# Side-chain changes in a minibinder for a bacterial phosphohydrolase

The target is a phosphohydrolase from Alphaproteobacteria, and the sequence used here may be one domain of the protein.

Target sequence: MSSPSDGTAASDTATRRQPVPGAGMVVFRGDEVLLIKRGKPPYEGQWSLPGGKIEYGETAAEAALRELAEETGTTARIVGLIDVIDSIGLRETGQPGDWHYLLVDFAGVWTGGEPVPADDVTEAAFLPYDEAIARTQWDRTRDVIGRARKIVAALSAPQSVP

The site includes strand residues Ile85 to Leu90 and Trp99 to Leu103, loops carrying Pro42, Tyr43, Arg91, Glu92 and Trp138, and helical Asp139 and Arg140. It offers aromatic and aliphatic surfaces, charged groups and backbone available for hydrogen bonding.

The starting binder was an 82-residue miniprotein with three helices.

Starting sequence: MLEILPVEEIKKLIEKVMFEEGQENPETGIIKPEKMVDRIMEEIKPDLTEEEREEYFDYLLELIDKFAPEFAPFAFGLGSSN

Here is the predicted structure of the unmutated complex.
Amino acid sequence: MSSPSDGTAASDTATRRQPVPGAGMVVFRGDEVLLIKRGKPPYEGQWSLPGGKIEYGETAAEAALRELAEETGTTARIVGLIDVIDSIGLRETGQPGDWHYLLVDFAGVWTGGEPVPADDVTEAAFLPYDEAIARTQWDRTRDVIGRARKIVAALSAPQSVP
Amino acid sequence: MLEILPVEEIKKLIEKVMFEEGQENPETGIIKPEKMVDRIMEEIKPDLTEEEREEYFDYLLELIDKFAPEFAPFAFGLGSSN
């Protein structure tokens, strides 16, 4: 993104609007799920998943791992893609509104580091699964965590393949 | 009357209503700013005249356009930073 016409560009000749890509991760350590607590608006004080915007030149997986390290000081091995989730403002006319986010969520298994909150995060903790579900306020976040649990569980399940 | 309502209080209402609208459309992630405006007006003053509603509508829609983008990523459990 450039700053081509400061002061006027955003309303008149701004860069074409593009979906803003983000990436996050549901990280498991045994039966525990890593959550972070937001330290600033919006939704300050609420528990969510580590993650953030994908920077130019990195893959979604790299962004998820970078944000994990920056926000919590932990590392993980990605074991699956959970989902791609949209957040779209759409006018009743059918024209796009002022936001479009595309969010890529990965499932991961903790590989190191004890959680230490950083950046805009005030708490970071591995929580028992049921407590993690209870602390998250969004149904979609709970669904994403539940689907990640199944992905991780499948890694340890006995295989019936001959 | 609208001009005296603090913008920060309206921002908190936008945050609240964004969450509520997101919960109603979990499969698509689509939120209609016009519906957010309607919800906010009901919270602020449910007995608005038609003239007041028209004036509030454009103003609130502009504030939603300004603030809702910073709320949107977090409606789905992703992330803590921009």

Its first helix lay against target Tyr43 and Trp138, and the following loop paired with the backbone of target Ile88 and Leu90. Its second helix met target Arg91 and Glu92, while the third ran past target Trp99 and Tyr101. All structures and changes in binding described here are computational predictions, not experimental observations.

## 1. Ser80Asp

With Ser80Asp, the design was expected to be a weaker binder than the starting sequence, which remained the best design so far. In the binder's tail, serine had touched target Ile36 and hydrogen-bonded to Glu71 and, through its backbone, Arg38. Aspartate traded these contacts for a salt bridge with Arg38, but also sat close to target Asp120. Repulsion and the lost hydrogen bonds probably outweighed the new ion pair.

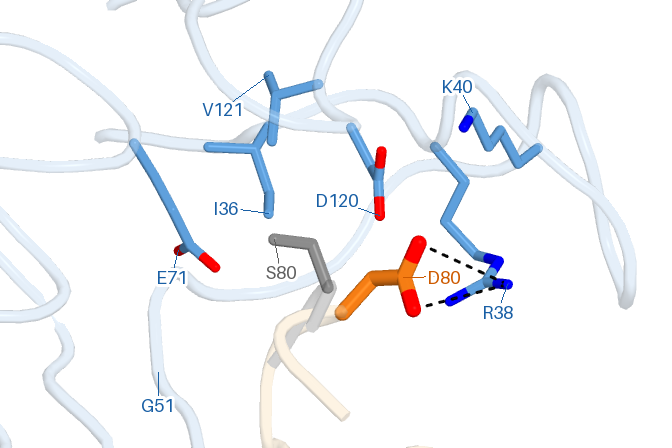
Ser80Asp near target Ile36, Arg38, Glu71 and Asp120, with the old side chain gray, the new one orange and target residues blue. Throughout, dashed lines are the polar contacts of just the one model drawn; some don't hold up in repeat predictions, and the text doesn't count them.

## 2. Asp65Lys

Asp65Lys was expected to bind about as well as the starting design and was not kept. Aspartate in the third helix had formed a salt bridge with target Arg91 while lying against the like-charged Asp98. Lysine only grazed target Leu90 and Asp98, and binder Ile30 and Ile31 picked up contacts with Arg91. Removing an attraction and a repulsion together may have left the balance unchanged.

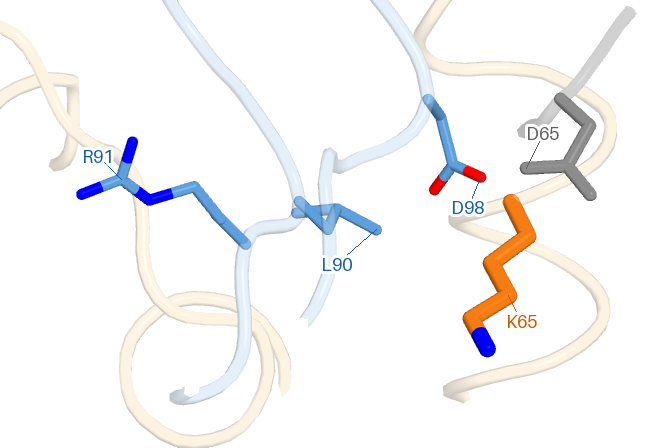
Asp65Lys beside target Leu90, Arg91 and Asp98.

## 3. Gly29Pro

A weaker binder was expected from Gly29Pro, so the starting design stayed. Glycine, in the loop after the first helix, had made a backbone hydrogen bond with target Ile88. The proline variant could not be placed reliably on the target, leaving its contacts unknown. Proline lacks an amide hydrogen and restricts backbone angles, and either property could have disturbed the pairing.

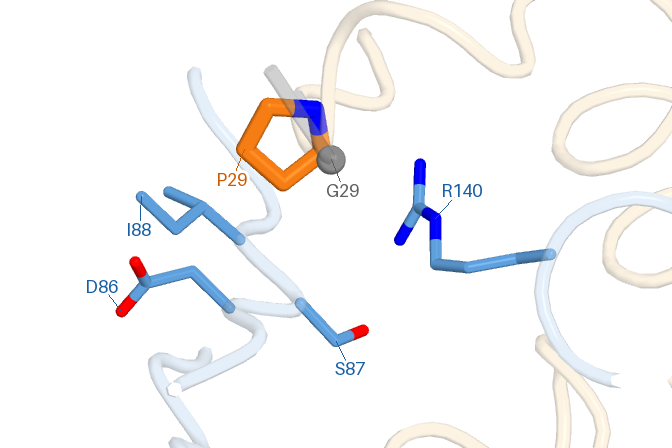
Gly29Pro near target Asp86, Ser87, Ile88 and Arg140.

## 4. Glu34Ala

Glu34Ala was also expected to be a weaker binder and was set aside. This second-helix glutamate had rested against target Arg91 and Glu92 and hydrogen-bonded to the latter's backbone. No trustworthy binding pose emerged with alanine. The glutamate's reach and hydrogen bond were plausibly worth more than the cost of its proximity to another acid.

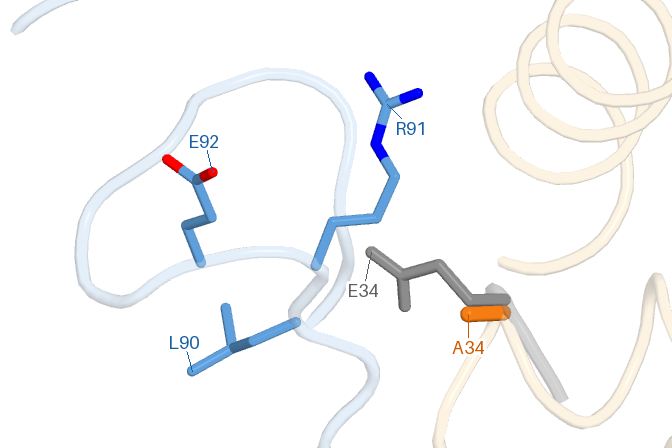
Glu34Ala beside target Leu90, Arg91 and Glu92.

## 5. Gln23Asn + Asp58Asn

Together, Gln23Asn + Asp58Asn gave what was expected to be a weaker binder, and neither was kept. Gln23 in the first helix had brushed target Gln137, Trp138 and Asp139, whereas the shorter asparagine held no lasting contact. Position 58, in the third helix, stayed clear of the target in both forms. Elsewhere, binder Glu24 gained a salt bridge with target Arg140, but binder Phe19, Pro69 and Phe76 each lost an interaction. The cost could not be assigned to either change alone.

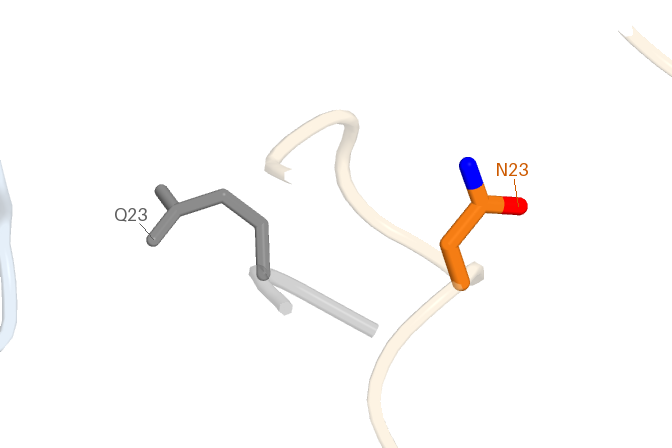
Gln23Asn, with the old binder laid onto the new pose and no target residue close enough to draw.

## 6. Gln23Asn + Phe74Gln

The design with Gln23Asn + Phe74Gln was expected to be a much weaker binder, leaving the starting sequence in place. Besides shortening residue 23, it removed a third-helix ring that had nestled against target Arg38, Pro42 and Tyr43. Its position on the target was too uncertain to interpret. Polar glutamine would be a poor substitute on proline and tyrosine surfaces, which might explain the larger drop, although Phe74Gln was not tested alone.

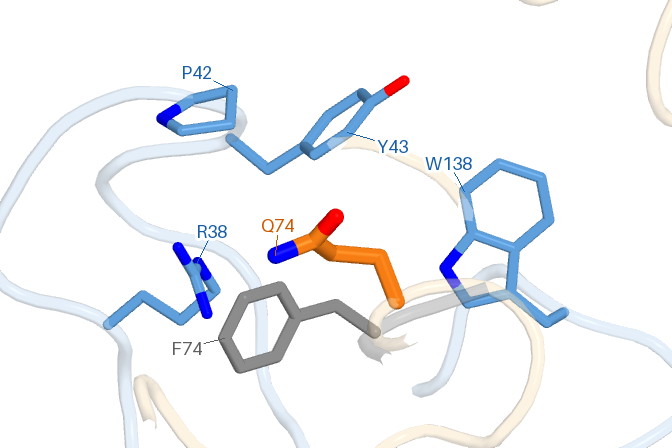
Phe74Gln near target Arg38, Pro42, Tyr43 and Trp138.

## 7. Pro6Ser + Phe76Met

Pro6Ser + Phe76Met was expected to be a stronger binder and became the best design so far, carrying both changes forward. Position 6, in a loop near the binder's amino terminus, had no persistent target contact before or after. At the end of the third helix, Phe76 had touched target Ser87 and Arg140, with a backbone hydrogen bond to Thr141. Methionine instead lay across the target strands, meeting Ile85, Asp86, Ser87, Tyr101, Leu102 and Leu103.

A flexible hydrophobic chain can follow a surface that a rigid ring cannot. That made methionine the likelier source of the gain, though a contribution from Ser6 could not be excluded.

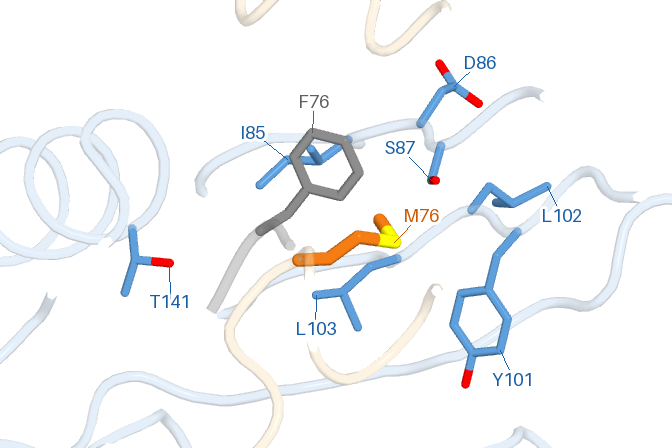
Phe76Met among target Ile85, Ser87, Tyr101, Leu102 and Leu103.

## 8. Glu34Asp + Phe74Trp

Against the new best design so far, Glu34Asp + Phe74Trp was expected to be a weaker binder and was dropped. Aspartate kept the charge at position 34 but only skimmed target Arg91, losing the hydrogen bond to Glu92. Tryptophan gave up Phe74's contacts with target Arg38, Pro42, Tyr43 and Gln46 for a faint touch on Trp138. One side chain may have been too short and the other too bulky, but their effects were not separated.

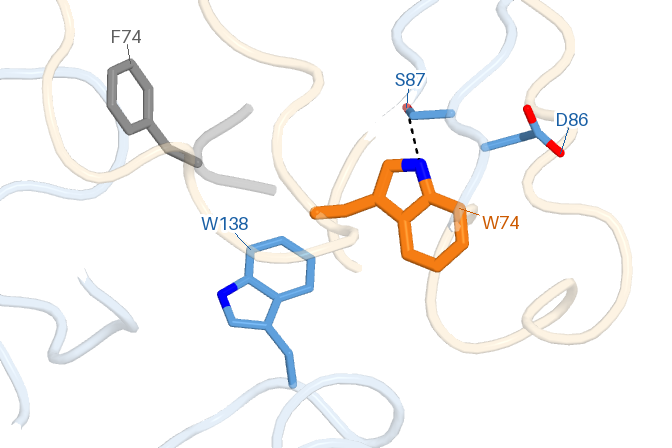
Phe74Trp near target Asp86, Ser87 and Trp138, with the old binder laid onto the new pose.

## 9. Glu15Asp

A much weaker binder was expected with Glu15Asp, which was not kept. From the first helix, glutamate had lain against target Pro42 and Tyr43, hydrogen-bonding to Tyr43 through both its backbone and its side chain. Aspartate lost all of this and met target Trp138 instead, while binder Ala75 also left Tyr43. Since the charge was unchanged, the missing methylene group probably mattered for reaching this loop.

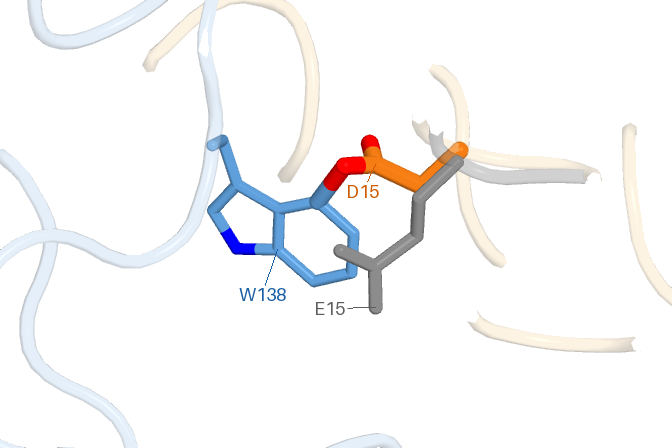
Glu15Asp beside target Trp138, with the old binder laid onto the new pose.

## 10. Gln23Met

Gln23Met was expected to be a weaker binder, and glutamine was retained. In the best design so far, Gln23 lay against target Trp138 and Asp139 and hydrogen-bonded to the Asp139 backbone. Methionine, similar in length but lacking the amide, found no stable contact. Binder Glu15 also lost its hydrogen bonds to target Tyr43, suggesting that Gln23 helped to position the whole first helix.

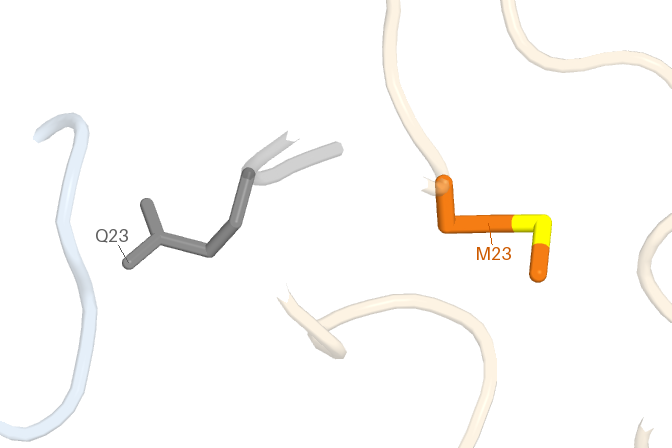
Gln23Met, with the old binder laid onto the new pose and no target residue within drawing range.

## 11. Pro33Trp

Pro33Trp produced a design expected to be a much weaker binder, and it was discarded. Proline, early in the second helix, had touched target Arg91 and Trp99. Tryptophan spread across target Gly89 to Arg91 and Gly97 to Trp99, adding a backbone hydrogen bond with Leu90. These richer contacts did not explain the result. Crowding, or the loss of proline's backbone constraint, may have been responsible.

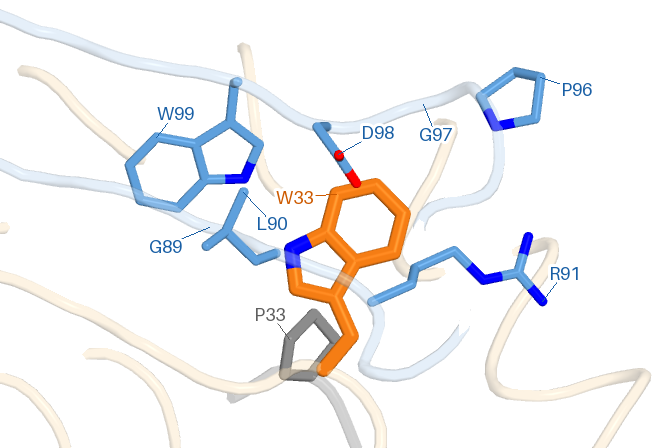
Pro33Trp among target Gly89, Leu90, Arg91, Asp98 and Trp99.

## 12. Met36Phe

With Met36Phe, a weaker binder was again expected, so methionine stayed. This second-helix residue had only marginal contact with target Trp99, and phenylalanine sat against it more fully. Binder Glu34 gained a salt bridge with target Arg91, but binder Leu61 lost contact with that arginine and binder Gly77 lost a hydrogen bond to target Ser48. Accommodating the rigid ring may have cost more than it returned.

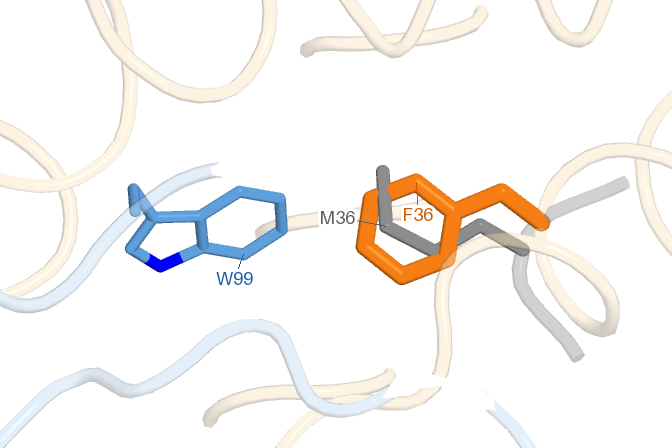
Met36Phe beside target Trp99.

## 13. Pro26Tyr

The Pro26Tyr design was expected to be a stronger binder and took over as the best design so far. At the end of the first helix, proline had by now only a glancing contact with target Arg140. Tyrosine lay against both Asp139 and Arg140, and binder Gln23 gained a hydrogen bond to the backbone of target Gln137. An aromatic ring with a polar tip suits a charged surface, particularly beside arginine, which plausibly explained the gain.

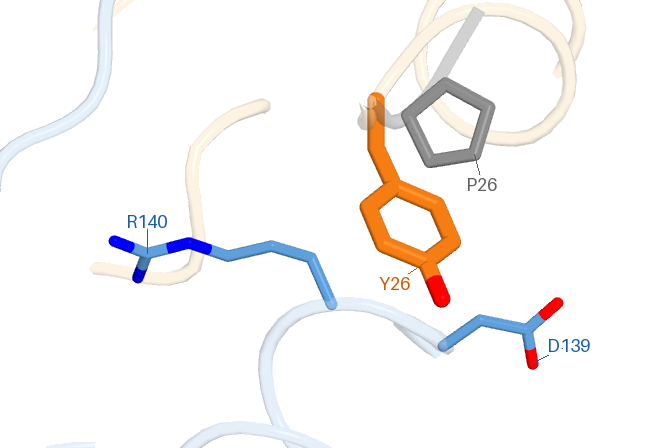
Pro26Tyr beside target Asp139 and Arg140.

## 14. Gly22Asn

Gly22Asn was expected to be neither a stronger nor a weaker binder and was not carried forward. The binder's glycine, in the first helix, had just reached target Trp138, and asparagine made similarly light contact with Trp138 and Ser87. Binder Phe71 gained contact with target Tyr43. There seemed to be room for the amide but little for it to hold.

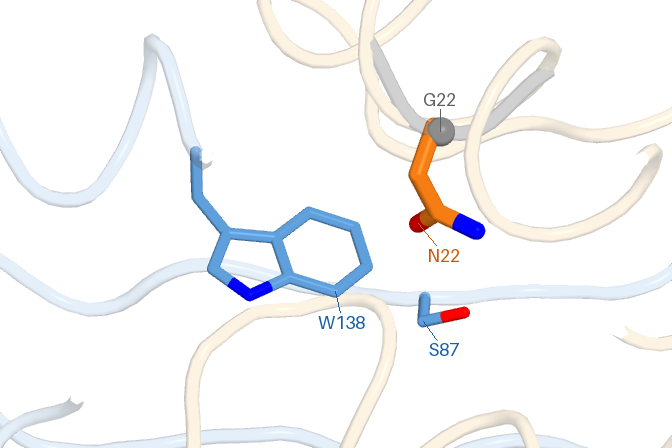
Gly22Asn near target Ser87 and Trp138.

## 15. Pro73Ala

A stronger binder was expected from Pro73Ala, which became the best design so far. Both residues touched target Tyr101 from the third helix, so the direct contact did not explain the gain. Binder Leu78 newly reached target Gly22 and Lys53, while binder Pro33, Phe74 and Gly77 each lost an interaction. Alanine restores a backbone amide hydrogen and favors helices, so it may have let this segment settle more comfortably.

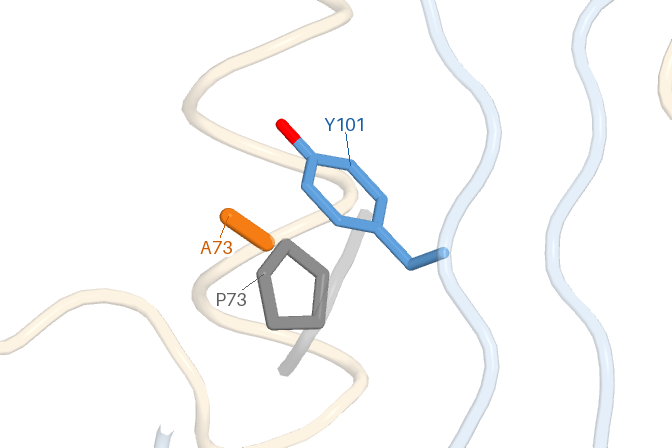
Pro73Ala beside target Tyr101.

## The resulting binder

The best design overall carried Pro6Ser + Pro26Tyr + Pro73Ala + Phe76Met. It was expected to be a much stronger binder than the starting design, and its interface was predicted with confidence.

Final sequence: MLEILSVEEIKKLIEKVMFEEGQENYETGIIKPEKMVDRIMEEIKPDLTEEEREEYFDYLLELIDKFAPEFAAFAMGLGSSN

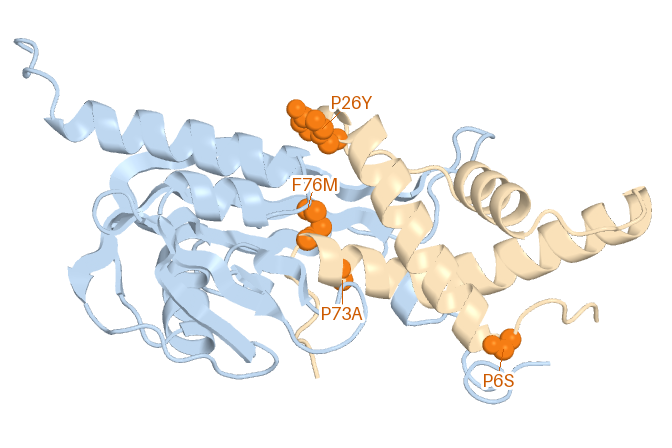
The whole final complex, with the target pale blue, the binder pale orange and side chains that differ from the start shown as orange spheres.

## What this target wants

The predictions favored a flexible hydrophobic side chain at binder position 76, facing target Ile85, Tyr101 and Leu103, although methionine was only tested alongside Ser6. They also favored tyrosine at 26 against target Asp139 and Arg140, and alanine over proline at 73.

Long polar side chains appeared to anchor the interface: binder Glu15 at target Tyr43, Gln23 at the backbone of target Gln137 and Asp139, and Glu34 at target Arg91 and Glu92. The predictions supported keeping binder Gly29 for backbone pairing with target Ile88 and, on evidence from paired changes only, Phe74 against target Pro42. Binder Met18, Ile31, Pro69 and Ala72 covered target Trp99 but were never varied. Positions 22 and 65 tolerated the replacements tried.

The predictions argued against shortening the polar anchors, removing the amide at 23, placing proline at 29, putting an acid at 80 near target Asp120, or introducing large rings at 33 or 36, even where those rings added contact.